Tuning a nanobody against a FeoA family protein

A phenylalanine sits on a strand of our target, a FeoA family protein from the Terrabacteria group. With a neighboring helix and loops, it forms the site our nanobody covers. No binder here has been made or assayed, so structures and outcomes alike are computed.

Target sequence: MEASAKPLAISLYNMRPGEKGIVAYFNTKDEAIIKKLMAMGVIPGLPIVLEQRFPSFIIKVGRTRAAIDQDIAKTIYVRLTTGK

Starting nanobody: QVQLVESGGGLVQPGGSLRLSCAASGSGFIIISSGWYRQAPGKQRELVAHIRAGGDIKYADSVKGRFTISRDNAKNTVYLQMNSLKPEDTAVYYCNENYLYFEDGPPGGWRAYMSWGQGTQVTVSS

Predicted structure:
Amino acid sequence: MEASAKPLAISLYNMRPGEKGIVAYFNTKDEAIIKKLMAMGVIPGLPIVLEQRFPSFIIKVGRTRAAIDQDIAKTIYVRLTTGK
Amino acid sequence: QVQLVESGGGLVQPGGSLRLSCAASGSGFIIISSGWYRQAPGKQRELVAHIRAGGDIKYADSVKGRFTISRDNAKNTVYLQMNSLKPEDTAVYYCNENYLYFEDGPPGGWRAYMSWGQGTQVTVSS
């Protein structure tokens, strides 16, 4: 049985500063959070970088930097591109 | 699952107008973006117009000023108003929807999917 590539996705909340990857999915039932994320340019399939965790989470999506709180960070799952 | 149904195609004289519609059916999805593509016989499918959920719009150069894309979010329907039609606009037009759908599998979450319509024929006959 050939395993298809199933890259591990981790919560953005658990990423380290400087790590980057591709947004995989959102783990929340709150559609208002989903719409906010899409409005910020955080969309599955697109690149994302975690630049800072403290004092707040700073992400880079495309050419834009945005601050998000930890509850939002927990909802974003990322397939890291530096791990494989 | 999202199913797409295009309508509004047909035969029209050069200079005429048509309005294409693409209705997305189903539940439990959130639209990311919608687009219209076209394919003439023997050619590759090409982008005609694209609209993001946030409102950003892009057109192919060949249709700018003549075609207008819009979306009715309440009806989950995207439209293509085609004015000043030319014979080179003759093609099968396909709608394309990018959307989030919630999967219950482990782990559960909203993932991105893409669907295509079956196509609607537009013929501009001189």

Numbering runs sequentially along each chain, not by an antibody scheme. The binder's CDR1 loop meets the target's helix around Ile34 and Met38, while CDR3 lies along the strand bearing Phe26. Every substitution is in the binder, and each mutant is compared with the parent, the best design so far.

1. Is binding worse or better with glycine 108 to asparagine? This CDR3 glycine grazes the target's Tyr25 and Asn27. Prediction: worse. No reliable binding pose emerges. The loop may have little room here for an amide side chain.

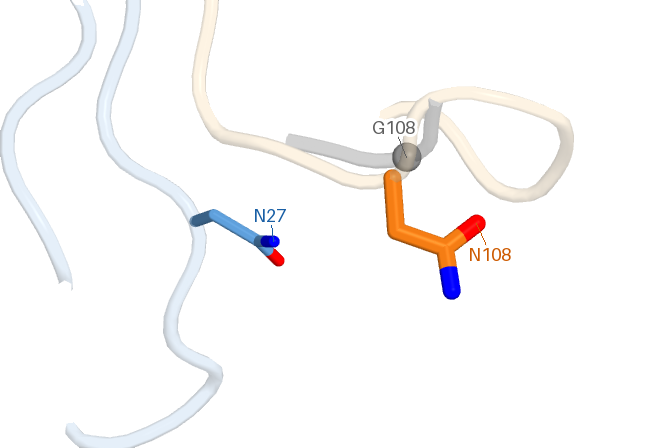
Glycine 108 to asparagine near target Asn27, with the old side chain gray, the new one orange and target residues blue. Here and below, any dashes link polar atoms that lie close in one sampled model; the text counts only contacts that most of the models share.

2. Does changing proline 107 to isoleucine and glycine 109 to glutamine loosen the binder's hold? In CDR3, the proline rests on target Tyr25, and the glycine skims Tyr25, Phe26 and Asn27. Prediction: yes, the hold is reduced. The complex cannot be modelled with confidence. Proline and glycine both shape loops, so either loss could be responsible.

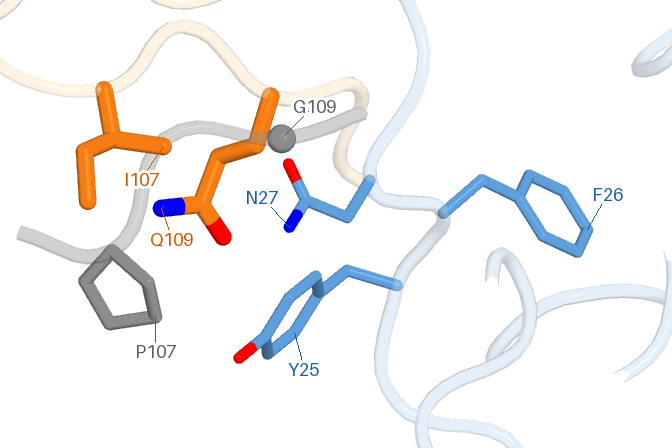
Proline 107 to isoleucine and glycine 109 to glutamine, with target Tyr25, Phe26 and Asn27.

3. Does glycine 108 to serine give better affinity than the parent has? The glycine only brushes target Tyr25 and Asn27. Prediction: no, about equal affinity, so the parent stays. Serine lightly touches both, plus Phe26. Smaller than asparagine, it seems to fit without adding much.

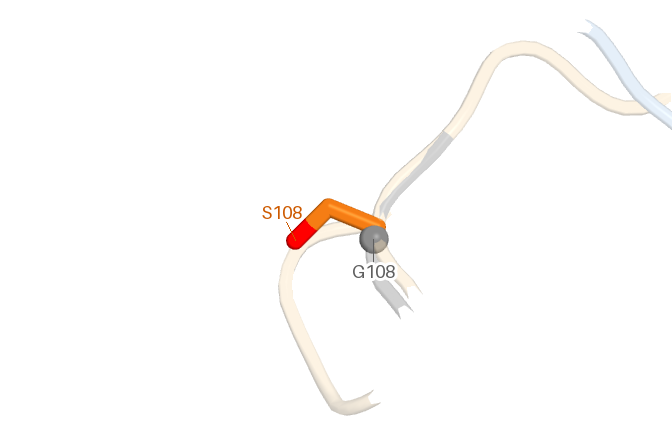
Glycine 108 to serine, with no target residue close enough to draw.

4. How is binding affected by glycine 109 to phenylalanine? The glycine makes glancing contact with target Tyr25, Phe26 and Asn27. Prediction: very negatively. The mutant has no dependable pose. A large, rigid ring may be hard to accommodate beside the strand.

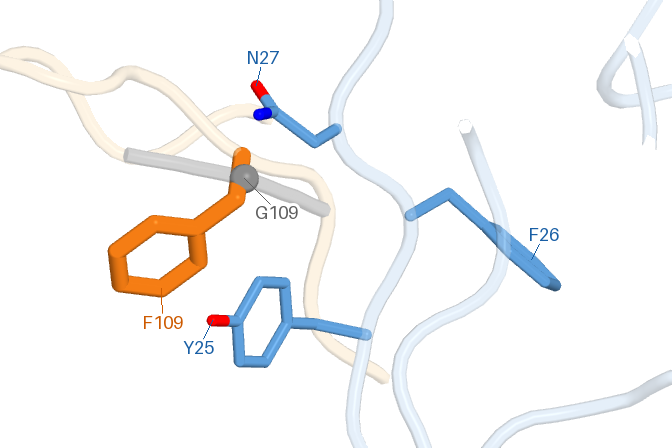
Glycine 109 to phenylalanine, with target Tyr25, Phe26 and Asn27.

5. What happens to binding in the arginine 111 to phenylalanine mutant? This CDR3 arginine lies against target Tyr25. Prediction: it likely stays put, and the parent is kept. The ring retains the Tyr25 contact and reaches target Lys6, suggesting that a positive charge is not required here.

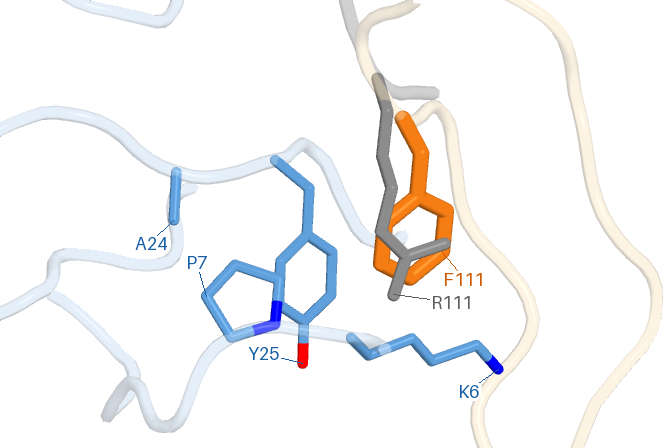
Arginine 111 to phenylalanine, with target Lys6, Pro7, Ala24 and Tyr25.

6. Is binding worse or better with leucine 100 to tyrosine? This CDR3 leucine nestles against target Phe26 and Pro44. Prediction: far worse. No trustworthy pose is found. Tyrosine probably brings too much bulk, along with a polar hydroxyl, to a snug hydrophobic spot.

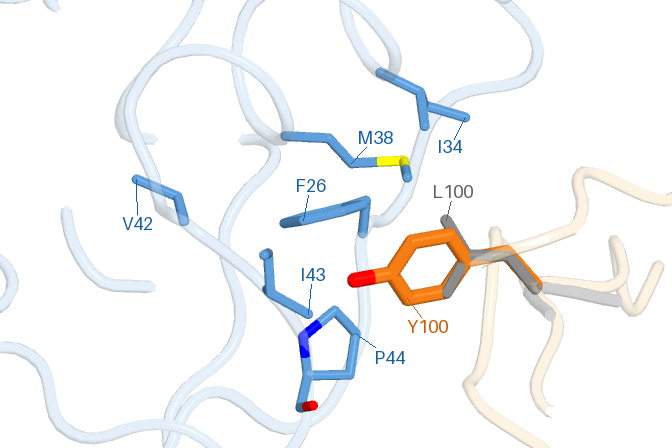
Leucine 100 to tyrosine, with target Phe26, Ile34, Met38, Val42, Ile43 and Pro44.

7. Does arginine 111 to methionine weaken the grip on the target? The arginine's partner is target Tyr25. Prediction: yes, the grip weakens. The mutant's placement is uncertain. Perhaps Tyr25 pairs better with a flat group, which arginine and phenylalanine both offer, but no contacts confirm this.

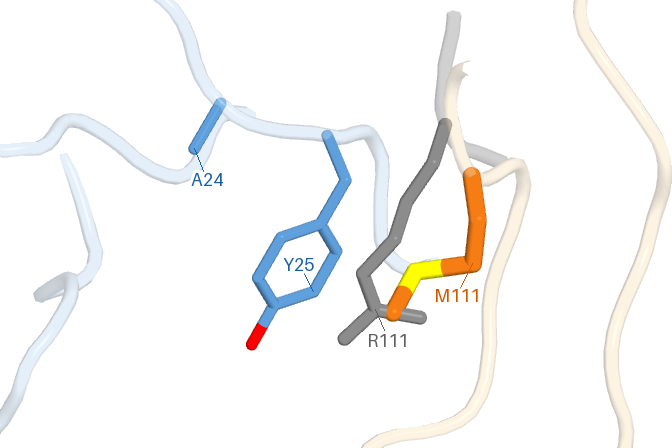
Arginine 111 to methionine, with target Ala24 and Tyr25.

8. Does isoleucine 31 to proline improve on the parent's affinity? This CDR1 residue only just reaches target Met38. Prediction: no, much poorer affinity. There is no convincing pose. So faint a contact hardly explains the loss; proline may instead distort the backbone that positions the binder's Ile30 and Ile32.

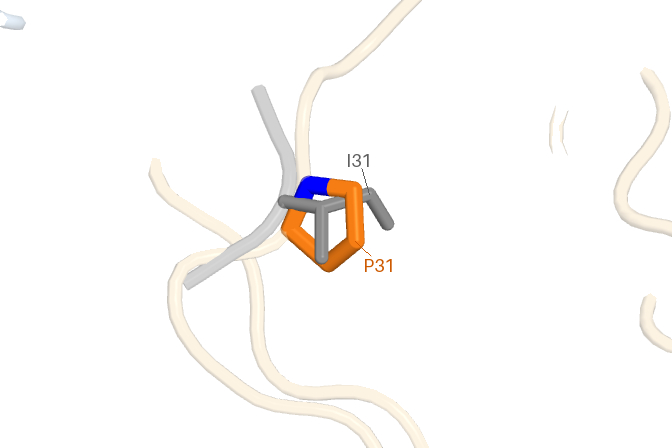
Isoleucine 31 to proline, laid onto the parent's pose, with no target residue close enough to draw.

9. How does binding respond to tryptophan 110 to glutamine? This CDR3 tryptophan packs against target Phe26 and Ile34, makes a backbone-to-backbone hydrogen bond with Phe26, and hydrogen-bonds to the backbone of Thr28. Prediction: very negatively. No firm pose results. Glutamine can form hydrogen bonds, but presumably cannot replace the broad ring between strand and helix.

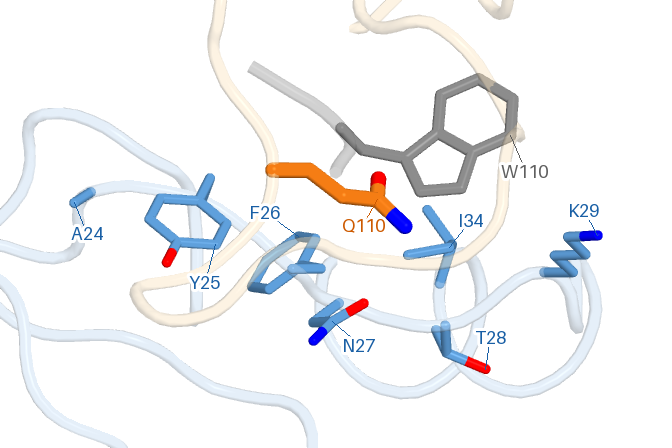
Tryptophan 110 to glutamine, laid onto the parent's pose, with target residues including Phe26, Thr28 and Ile34.

10. What happens to binding with isoleucine 30 to tyrosine plus glycine 108 to alanine? The CDR1 isoleucine sits on the target's helix at Glu31, Ile34 and Met38, while the glycine grazes Tyr25 and Asn27. Prediction: it likely goes up, and this mutant becomes the parent. Tyr30 hydrogen-bonds to Glu31 and packs against Glu31, Lys35 and Met38; Ala108 brushes Tyr25, Phe26 and Asn27. A ring tipped with a hydroxyl plausibly suits this partly greasy, partly charged helix, though neither substitution is tested alone.

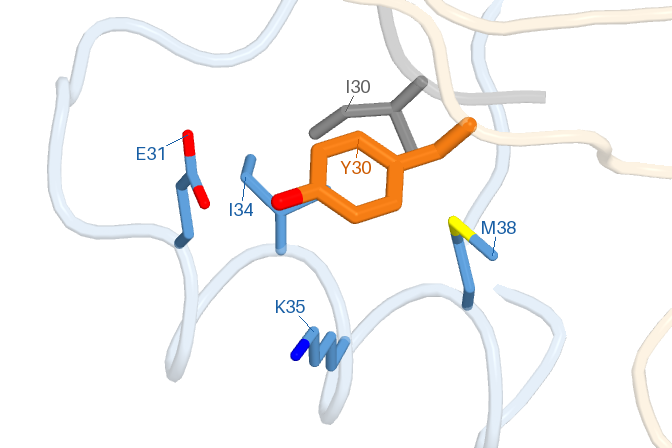
Isoleucine 30 to tyrosine, with target Glu31, Ile34, Lys35 and Met38.

11. Is binding worse or better with leucine 100 to isoleucine? In this parent, the leucine contacts target Phe26, Met38 and Pro44. Prediction: far worse. The mutant finds no reliable pose. Isoleucine is the same size but branches nearer the backbone, so shape appears to matter as well as greasiness.

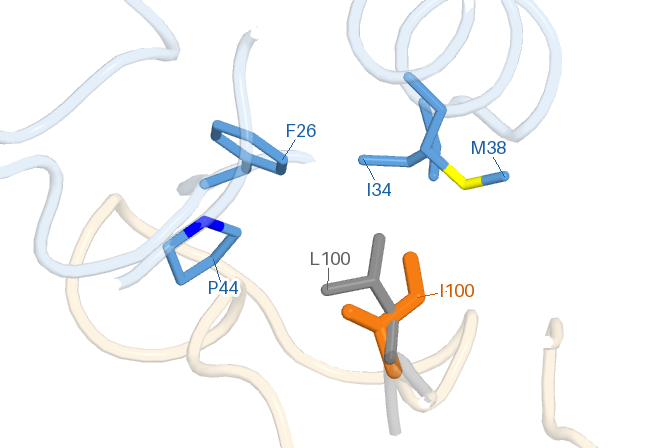
Leucine 100 to isoleucine, laid onto the parent's pose, with target Phe26, Ile34, Met38 and Pro44.

12. Does glycine 109 to isoleucine reduce the binder's hold? The glycine now skims target Tyr25 and Phe26. Prediction: no, the hold becomes firmer, and the substitution is carried forward. Ile109 packs on Tyr25, while the binder's Pro107 and Arg111 stop doing so. Ala108 gains a backbone-to-backbone hydrogen bond with target Thr28 and contact with Lys29, and Tyr30 reaches Ile34. The loop seems to resettle around a compact hydrophobic side chain. Phenylalanine may have been too bulky, although it was tried in a different parent.

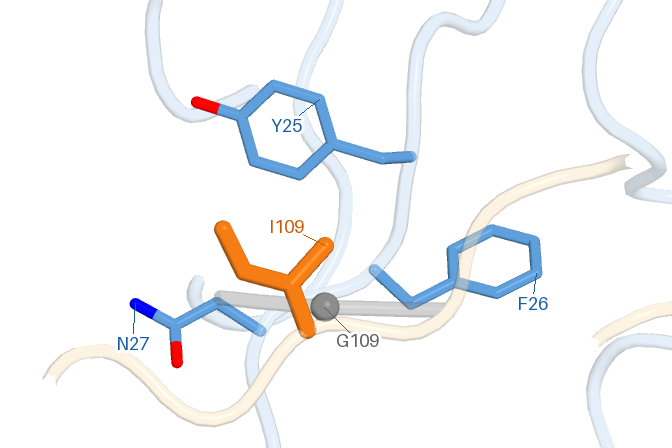
Glycine 109 to isoleucine, with target Tyr25, Phe26 and Asn27.

13. Does isoleucine 32 to threonine give better affinity than the parent has? This CDR1 isoleucine leans on target Ile43. Prediction: no, about equal affinity, so the parent stands. Threonine keeps the contact, perhaps because its methyl group is enough for this small patch.

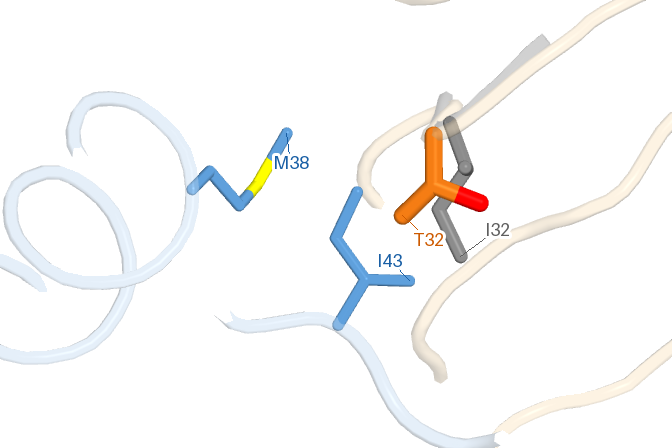
Isoleucine 32 to threonine, with target Met38 and Ile43.

14. How is binding affected by isoleucine 32 to valine together with arginine 111 to leucine? The isoleucine rests on target Ile43, and the arginine now only grazes Tyr25. Prediction: very negatively. Yet Val32 still meets Ile43, Leu111 packs on Tyr25, and Ile109 gains contact with target Asn27. These contacts do not explain the drop. The earlier threonine and methionine results make position 111 the likelier cause, but the pair is not separated.

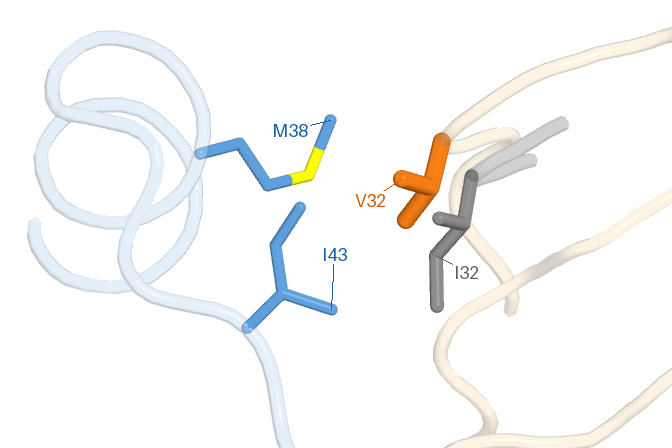
Isoleucine 32 to valine, with target Met38 and Ile43.

15. What happens to binding in the isoleucine 32 to leucine mutant? The isoleucine's partner is target Ile43. Prediction: it likely goes up, giving a new parent. Leu32 touches both Ile43 and Met38. Branching farther from the backbone probably lets it bridge two hydrophobic residues where isoleucine, threonine and valine pack on only one.

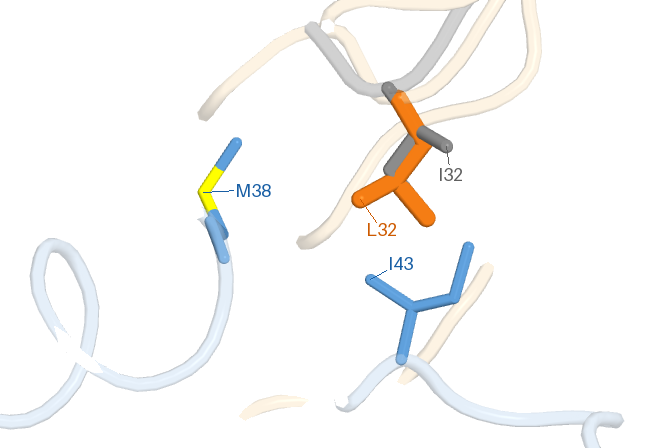
Isoleucine 32 to leucine, with target Met38 and Ile43.

16. Is binding worse or better with leucine 100 to threonine? The leucine sits among target Phe26, Met38 and Pro44. Prediction: far worse. No credible pose appears. Threonine is shorter, polar and branched like isoleucine, so it probably fills this spot poorly.

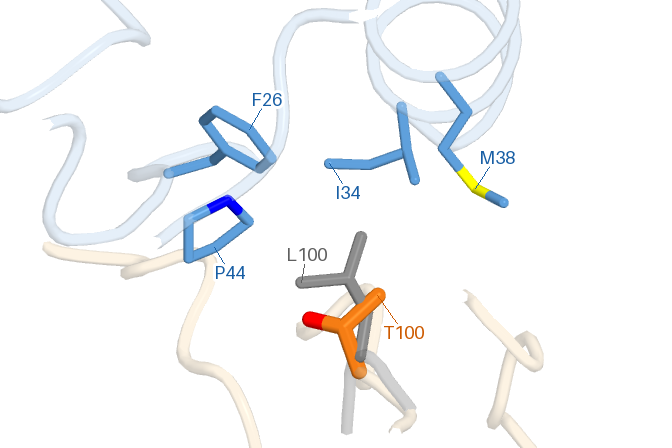
Leucine 100 to threonine, laid onto the parent's pose, with target Phe26, Ile34, Met38 and Pro44.

17. Does pairing leucine 100 to phenylalanine with tryptophan 110 to serine loosen the hold? The leucine contacts target Phe26, Met38 and Pro44. The tryptophan packs against Phe26, Glu31 and Ile34 and hydrogen-bonds to the backbones of Phe26 and Thr28. Prediction: yes, the hold is greatly reduced. The complex cannot be placed with confidence. Both residues covering Phe26 change at once, and earlier mutants suggest that either change could be damaging.

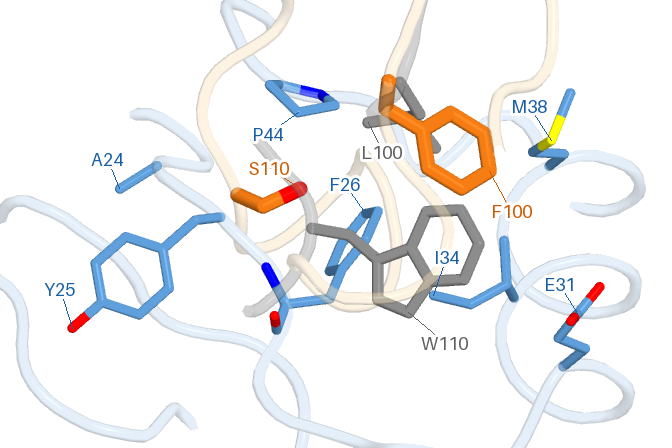
Leucine 100 to phenylalanine and tryptophan 110 to serine, laid onto the parent's pose, with target residues including Phe26, Ile34, Met38 and Pro44.

The best design is mutant 15, which carries Tyr30, Leu32, Ala108 and Ile109. It is predicted to bind far better than the starting nanobody, and its modelled interface is moderately confident.

Final nanobody: QVQLVESGGGLVQPGGSLRLSCAASGSGFYILSSGWYRQAPGKQRELVAHIRAGGDIKYADSVKGRFTISRDNAKNTVYLQMNSLKPEDTAVYYCNENYLYFEDGPPAIWRAYMSWGQGTQVTVSS

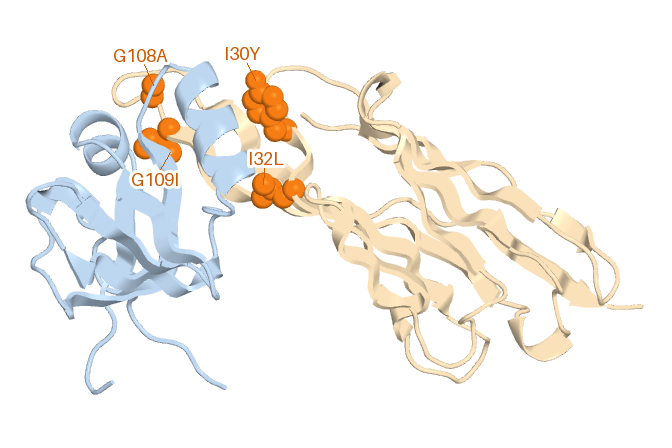
The final complex, with the target pale blue, the binder pale orange and the side chains that differ from the start as orange spheres.

What does this target want? The predictions favor a hydrophobic core over its Phe26, Ile34, Met38 and Pro44, supplied by the binder's Leu100 and Trp110, with Ala112 also on Pro44 and hydrogen bonds to the backbone at Phe26 and Thr28. In CDR1, they favor leucine at 32 to span target Met38 and Ile43, and tyrosine at 30 to cover the helix and bond with Glu31, though its gain is seen only alongside Ala108. In CDR3, they favor a small residue at 108 and isoleucine at 109 against target Tyr25.

The predictions argue against replacing Leu100 or Trp110, and against proline at 31, asparagine at 108 or phenylalanine at 109. Position 111 remains unsettled: the binder's arginine ends up near the like-charged target Arg79, yet phenylalanine only matches it in the starting design, and mutants with methionine or leucine there fare worse.